The target is a PadR family transcriptional regulator from a Poribacteria bacterium, possibly just one domain of it, with this sequence: MQNQKPESVLSLAILGLVSQHPRSGYDLRKTFATTPMGHFSSSPGAIYPALKRLEERGLVEGKTEGGDTLKPKRVFGLTDDGLETLRGELRRPITRDDVIWHVEALVLRFAFMGDVLGRPATLEFLGAFRDRMAEYLPTLEQTAQELKDEGRTHAAVAVSHGLEQYRAHIRWATAATQTLSQDDDRE

The starting design is a 67-residue minibinder: MTLAEIAIKFVAKKAPIGSIFLVPIAEKNVADSGGDDEKLMAKLKDFLGELFDEFLEFYKEELEKEQ

Computed backbone of the complex, before any changes:
């Protein structure tokens, strides 16, 4: 029986970043501190412990860069197991819980998927993303209407903001599917 | 703290910033339960999905803090 829990969002982000090219722990901290990737780290201090845990699990491997006579730094790359773990996480089916509680993780998976899994898997992901969002939308619509009928107008407006986010996700996935289906190989 | 209060606290802690609307939804689930903790627990199980086990641990911890 398969017993593995999904990777944490931070672990997924680190594996994805390292998959693009080897990175030092400092480079990773800087990326999380200075870019939108920071959404996936709870604190600046979380990066090194997460990286250490990934190394202990054999998913990344540190190597000294810059030679012995220079100021060396440890640069981390994916192991074969790390790449297979990343591929597995990117291929995981999209669930109802994902679209309710982990939407940002889904967008993160998309960001890494093209280079790691290729276009056919990316198109399949976009279709599933769109479908799972669309399946949840009626629940939100019903909730907003019930709140309105109960006289809870501010709560209904708050839920309507969520409705618009899901509609935007659906529009984005539809457009992305069209773009990637028609895109010539430019790299 | 009541089950209702602990549930709202948990949802507020777990909701991503972009999904803060989940708090009003949790509050509606509380209101719909009408003070019936068994009904509320069933609604929370459905709403939280895979997070429900984590909620049960959080709930136990919060009750222990009050003792």
């Amino acid at each position: 029986m398969q017993n593995q829990k999904p990777e944490s969002v931070l672990s997924l982000a680190i594996l994805g970043l390292v998959s693009q090219h080897p990175r030092s722990g400092y480079d990773l901290r800087k990326t999380f501190a200075t870019t939108p990737m920071g959404h996936f780290s709870s604190s600046p201090g979380a990066i090194y412990p997460a990286l250490k845990r990934l190394e202990e699990r054999g998913l990344v491997e540190g190597k000294t860069e810059g030679g012995d006579t220079l100021k060396p730094k440890r640069v981390f790359g994916l192991t074969d197991d790390g790449l297979e773990t990343l591929r597995g996480e990117l291929r995981r089916p999209i669930t109802r819980d994902d679209v309710i509680w982990h939407v940002e993780a889904l967008v993160l998976r998309f960001a890494f998927m093209g280079d790691v899994l290729g276009r056919p898997a990316t198109l399949e992901f976009l279709g599933a993303f769109r479908d799972r969002m669309a399946e949840y939308l009626p629940t939100l619509e019903q909730t907003a209407q019930e709140l309105k009928d109960e006289g809870r107008t501010h709560a209904a407006v708050a839920v309507s903001h969520g409705l618009e986010q899901y509609r935007a996700h659906i529009r984005w996935a539809t457009a992305a599917t069209q773009t990637l289906s028609q895109d010539d190989d430019r790299e | 703290m009541t089950l209702a209060e602990i549930a709202i606290k948990f949802v507020a802690k777990k909701a991503p910033i972009g999904s803060i609307f989940l708090v009003p939804i949790a509050e509606k689930n509380v209101a719909d339960s009408g003070g019936d903790d068994e009904k509320l627990m069933a609604k929370l199980k459905d709403f939280l999905g895979e997070l429900f086990d984590e909620f049960l641990e959080f709930y136990k911890e919060e009750l222990e803090k009050e003792q």

All structures and effects described here are computed, not measured, with each outcome resting on a score for the predicted interface.

The binder sits on a mostly helical surface. Its Pro16, Leu22, Phe47, Leu48 and Leu51 gather around the target's Trp101, while its Phe21 rests against the target's Leu140, Gly162 and Tyr166. Farther along the second helix, binder Lys28 forms salt bridges with the target's Glu146 and Glu150. Each mutant is made from the best design so far, the incumbent, and compared with it.

What happens on changing the binder's leucine 48 to arginine and leucine 51 to alanine? Both leucines lie against the target's Trp101. Predicted affinity falls. Arg48 only grazes the target's Asp97 and Trp101, and Ala51 only grazes Asp97. The tryptophan ring probably misses its nonpolar cover, though the two mutations cannot be judged separately.

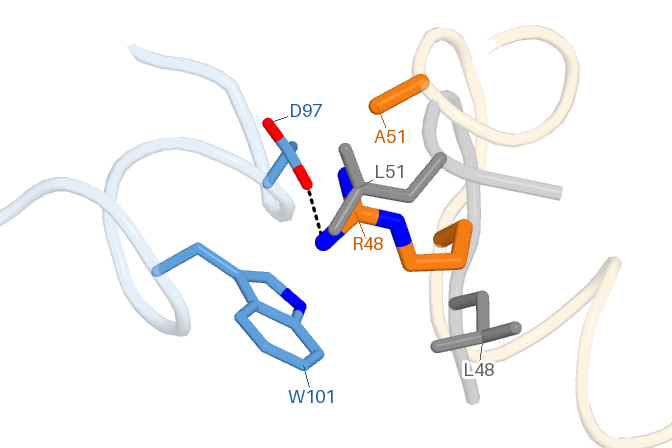
Leucine 48 to arginine and leucine 51 to alanine, with old side chains in gray, new ones in orange, and the target's Asp97 and Trp101 in blue. Each close-up shows one of several predicted models, with close polar atoms joined by dashes; the text follows the consensus of the predictions, so the two can differ.

How does the binder fare with valine 11 to tryptophan and phenylalanine 21 to glycine? Val11, in the first helix, brushes the target's Trp101, and Phe21 meets the target's Leu140, Gly162 and Tyr166. This mutant ranks far lower. It cannot be placed reliably on the target. Glycine removes an aromatic anchor and may loosen the helix, while tryptophan may be too bulky for position 11.

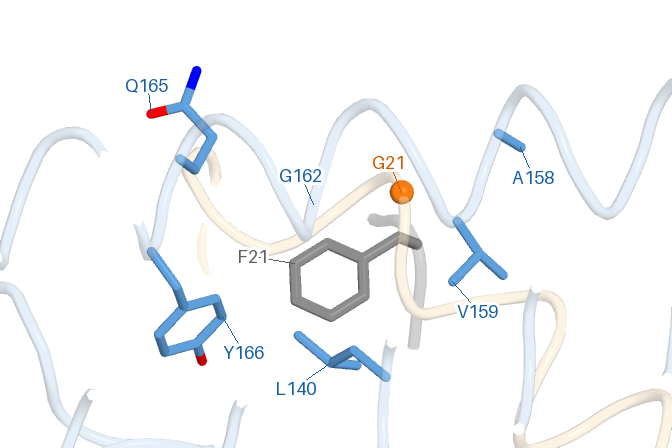
Phenylalanine 21 to glycine, near the target's Leu140, Gly162 and Tyr166.

What about lysine 28 to leucine with glutamate 50 to glutamine? Lys28 pairs with the target's Glu146 and Glu150, and Glu50, in a loop, sits against the target's like-charged Asp97. The mutant is inferior by the score. Leu28 contacts the target's Thr143, Glu146 and Leu147, Gln50 keeps a backbone hydrogen bond to Asp97, and binder Ile17 now reaches target His39. Losing the salt bridges plausibly outweighs any relief from charge repulsion.

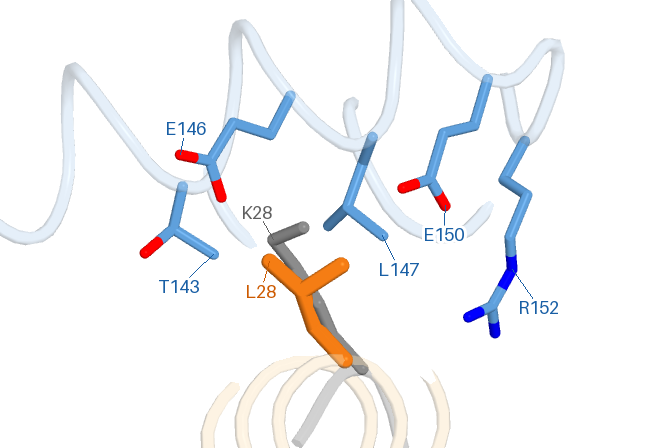
Lysine 28 to leucine, beside the target's Thr143, Glu146, Leu147 and Glu150.

What comes of phenylalanine 21 to tryptophan and leucine 51 to isoleucine? Phe21 occupies the patch around the target's Gly162, and Leu51 touches the target's Trp101. The ranking is essentially unchanged, and the incumbent stays. Trp21 keeps the same neighbors and adds a hydrogen bond to target Gln165, while Ile51 still meets Trp101. Both positions appear to tolerate a related hydrophobic side chain.

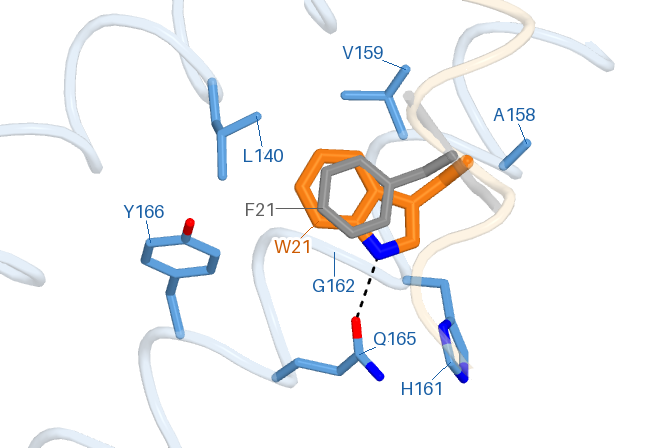
Phenylalanine 21 to tryptophan, among the target's Leu140, Gly162, Gln165 and Tyr166.

And if phenylalanine 21 to tryptophan comes with valine 11 to lysine? Phe21 lies on that same patch, and Val11 is at the fringe of the target's Trp101. Predicted affinity falls sharply. No dependable pose emerges. Since Trp21 is tolerated in the previous mutant, suspicion rests on Lys11, which may bring a charge into nonpolar surroundings.

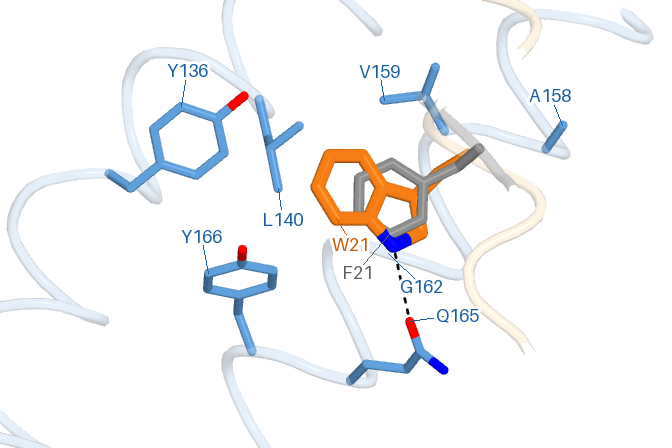
Phenylalanine 21 to tryptophan, with the target's Tyr136, Leu140, Gly162 and Tyr166.

What is the effect of glutamate 27 to aspartate and aspartate 32 to alanine? Glu27 lightly touches the target's Arg152, and Asp32 is near the target's similarly negative Glu150. The mutant ranks worse. Its placement is uncertain, so contacts cannot explain why removing an apparent repulsion fails to help in this pairing.

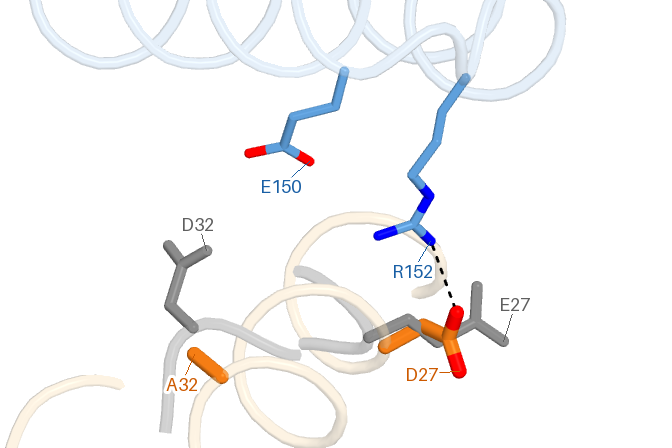
Glutamate 27 to aspartate and aspartate 32 to alanine, near the target's Glu150 and Arg152.

How do proline 16 to leucine and glycine 18 to arginine play out? In this binder loop, Pro16 leans on the target's Trp101 and the Gly18 backbone hydrogen bonds to the target's Gln165. The design ranks lower. Arg18 gains a salt bridge with target Glu104, contact with Trp101 and hydrogen bonds to the target backbone at Ile100 and Trp101. However, Leu16 finds no lasting partner, and binder Phe21, Leu22 and Pro24 lose target Leu140, Ile100 and Ala155, respectively. The new bonds seem to come at the cost of unseating the second helix.

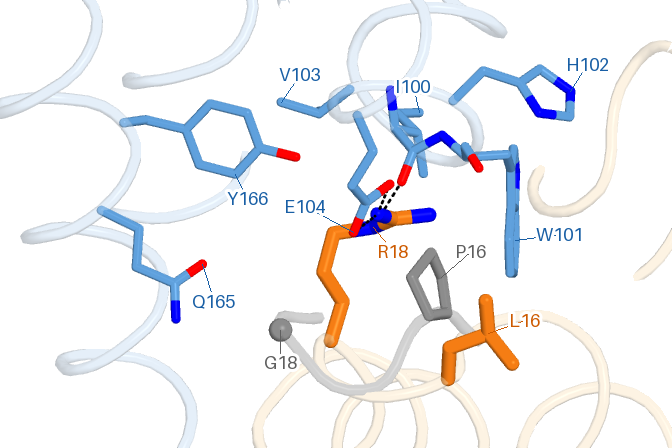
Proline 16 to leucine and glycine 18 to arginine, with the target's Ile100, Trp101, Glu104 and Gln165.

What follows from glutamate 50 to aspartate and leucine 51 to isoleucine? Glu50 touches the target's Asp97 and makes a backbone hydrogen bond to it, while Leu51 adjoins the target's Trp101. Predicted affinity rises, and this mutant becomes the incumbent. Those contacts persist, and Asp50 adds a hydrogen bond to target His102 despite lying near the target's acidic Asp97 and Asp98. Binder Ile17 also gains contact with target His39 and a backbone hydrogen bond to target Glu104. The shorter acid may be better placed for the histidine, although Ile51 could contribute.

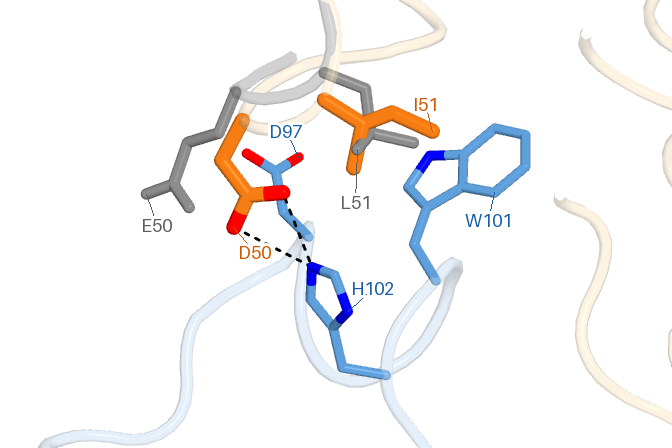
Glutamate 50 to aspartate and leucine 51 to isoleucine, beside the target's Asp97, Trp101 and His102.

Where do proline 24 to alanine and serine 33 to alanine leave the design? Both are in the second helix, where Pro24 touches the target's Ala155 and Ser33 has no regular target partner. The mutant is superior by the score, and both mutations carry forward. Ala24 still meets Ala155, Ala33 stays out of the interface, and binder Ile17 loses its bond to target Glu104. The contacts do not explain the gain, which may reflect alanine's preference for helices.

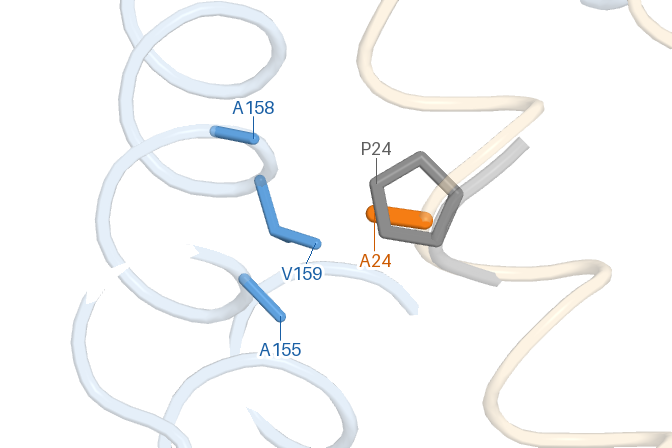
Proline 24 to alanine, near the target's Ala155, Ala158 and Val159.

What about glutamate 27 to glutamine and aspartate 50 to serine? Glu27 skims the target's Arg152, and Asp50 engages the target's Asp97 and His102. This mutant ranks worse than the incumbent. Gln27 remains marginal. Ser50 gains a hydrogen bond to Asp97 but lacks the one to His102, and binder Phe47 loses a backbone hydrogen bond to target Trp101. The histidine link may matter more than avoiding like charges.

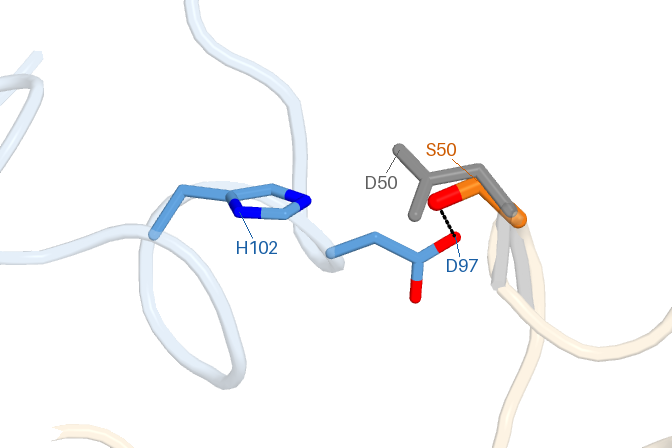
Aspartate 50 to serine, with the target's Asp97 and His102.

What do isoleucine 17 to glycine and isoleucine 20 to glutamine bring? Ile17 rests on the target's His39, while Ile20 makes no consistent target contact. The mutant ranks higher and takes over as incumbent. Gly17 trades His39 for a backbone hydrogen bond to target Glu104, and binder Leu48 gains one to target Trp101. Gln20 stays clear of the target. Glycine may let the loop settle closer, and glutamine may suit a position outside the interface.

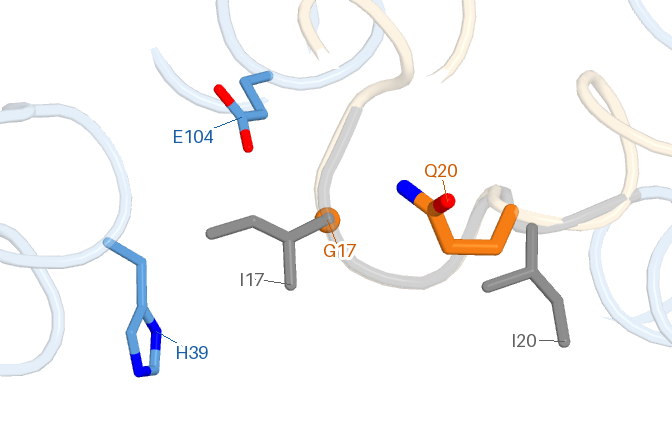
Isoleucine 17 to glycine and isoleucine 20 to glutamine, with the target's His39 and Glu104.

How does the design respond to aspartate 32 to isoleucine and leucine 48 to arginine? Asp32 lies near the target's Glu150, and Leu48 holds the target's Trp101 through both packing and a backbone hydrogen bond. Predicted affinity falls steeply. There is no trustworthy pose to inspect. A charge at 48 may disrupt the nonpolar cluster, but the earlier mutant lacking Asp32 also loses ground, so either mutation could be responsible.

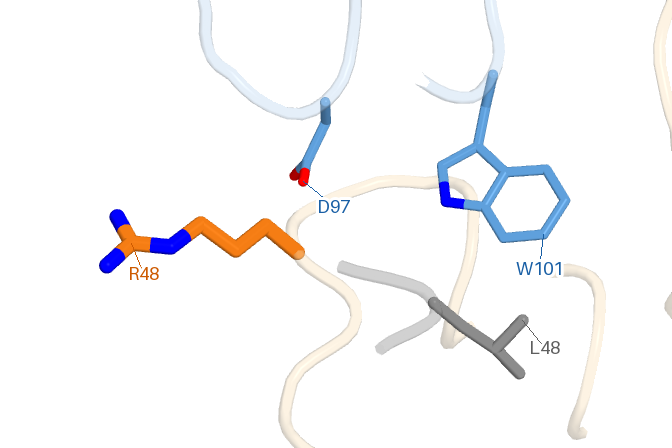
Leucine 48 to arginine, overlaid on the earlier design's pose beside the target's Asp97 and Trp101.

What results from valine 11 to leucine and leucine 48 to methionine? In the incumbent, both residues press against the target's Trp101. By the score, the mutant is inferior. Leu11 keeps that contact, but Met48 retains only the backbone hydrogen bond, and binder Pro16 slips off the ring. Shape seems to matter here as well as hydrophobicity.

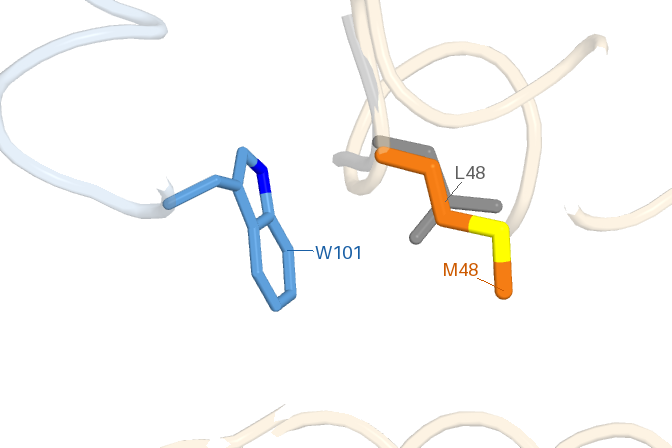
Leucine 48 to methionine, next to the target's Trp101.

What happens with phenylalanine 21 to histidine and aspartate 50 to lysine? Phe21 sits against the target's Leu140, Gly162 and Tyr166, while Asp50 links to the target's Asp97 and His102. The mutant ranks much worse. His21 touches target Val159 and Gly162 but gives up Leu140 and Tyr166, and Lys50 stays on Asp97 without bonding to His102. Binder Lys14 comes to rest on target Trp101, while binder Phe47 and Leu48 lose their backbone bonds to it. A smaller, more polar ring probably suits the nonpolar patch poorly, and the missing His102 link may add to the loss.

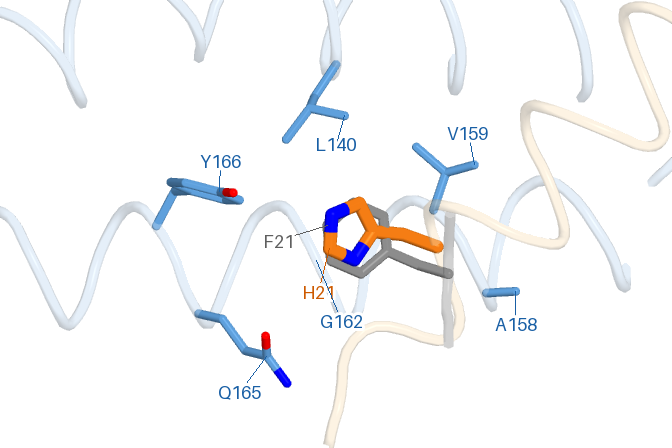
Phenylalanine 21 to histidine, among the target's Leu140, Val159, Gly162 and Tyr166.

And phenylalanine 47 to tryptophan with leucine 48 to alanine? Each of these third-helix residues touches the target's Trp101 and makes a backbone hydrogen bond to it. The mutant ranks lower. Trp47 still contacts the ring but moves its backbone bond to target Arg96, while Ala48 keeps its bond and loses its packing. A larger residue at 47 apparently cannot make up for a smaller one at 48.

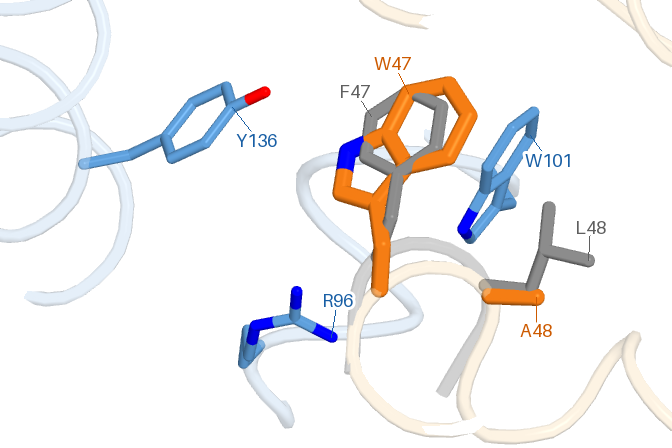
Phenylalanine 47 to tryptophan and leucine 48 to alanine, with the target's Arg96, Trp101 and Tyr136.

The best design overall ranks far higher than the start, and its interface is predicted with confidence. It carries isoleucine 17 to glycine, isoleucine 20 to glutamine, proline 24 to alanine, serine 33 to alanine, glutamate 50 to aspartate and leucine 51 to isoleucine. These mutations arrive in pairs, so none can be credited alone.

Its sequence is: MTLAEIAIKFVAKKAPGGSQFLVAIAEKNVADAGGDDEKLMAKLKDFLGDIFDEFLEFYKEELEKEQ

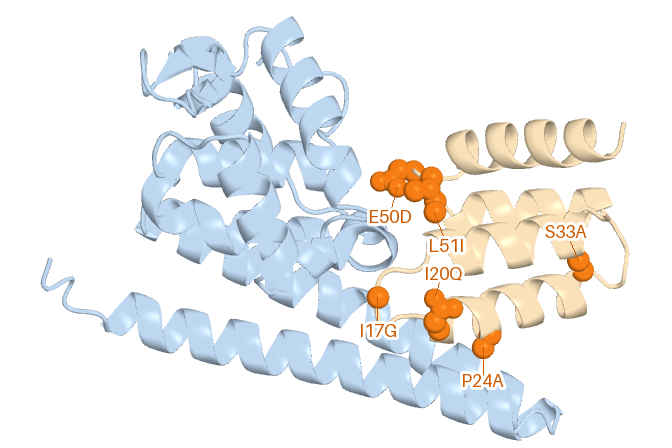
The whole final complex, with the target in pale blue, the binder in pale orange, and the side chains that differ from the start as orange spheres.

What does this target want from a binder? The predictions favor a close-fitting nonpolar cluster around the target's Trp101, built from binder Val11, Pro16, Leu22, Phe47, Leu48 and Ile51. They also favor phenylalanine at binder position 21, with tryptophan apparently tolerated, against the target's Leu140, Gly162 and Tyr166. Around these anchors, they prefer binder Lys28 for target Glu146 and Glu150, binder Asp50 for target His102, and binder glycines at 17 and 18, whose backbones bond to target Glu104 and Gln165. Alanines at 24 and 33 seem to suit the second helix.

Judging from the paired mutations, the things to avoid in the binder are charge or extra bulk at 11, a small or polar residue at 21, and replacing Leu48. Removing Asp32 or Asp50 merely because they lie near target acids finds no support in the predictions.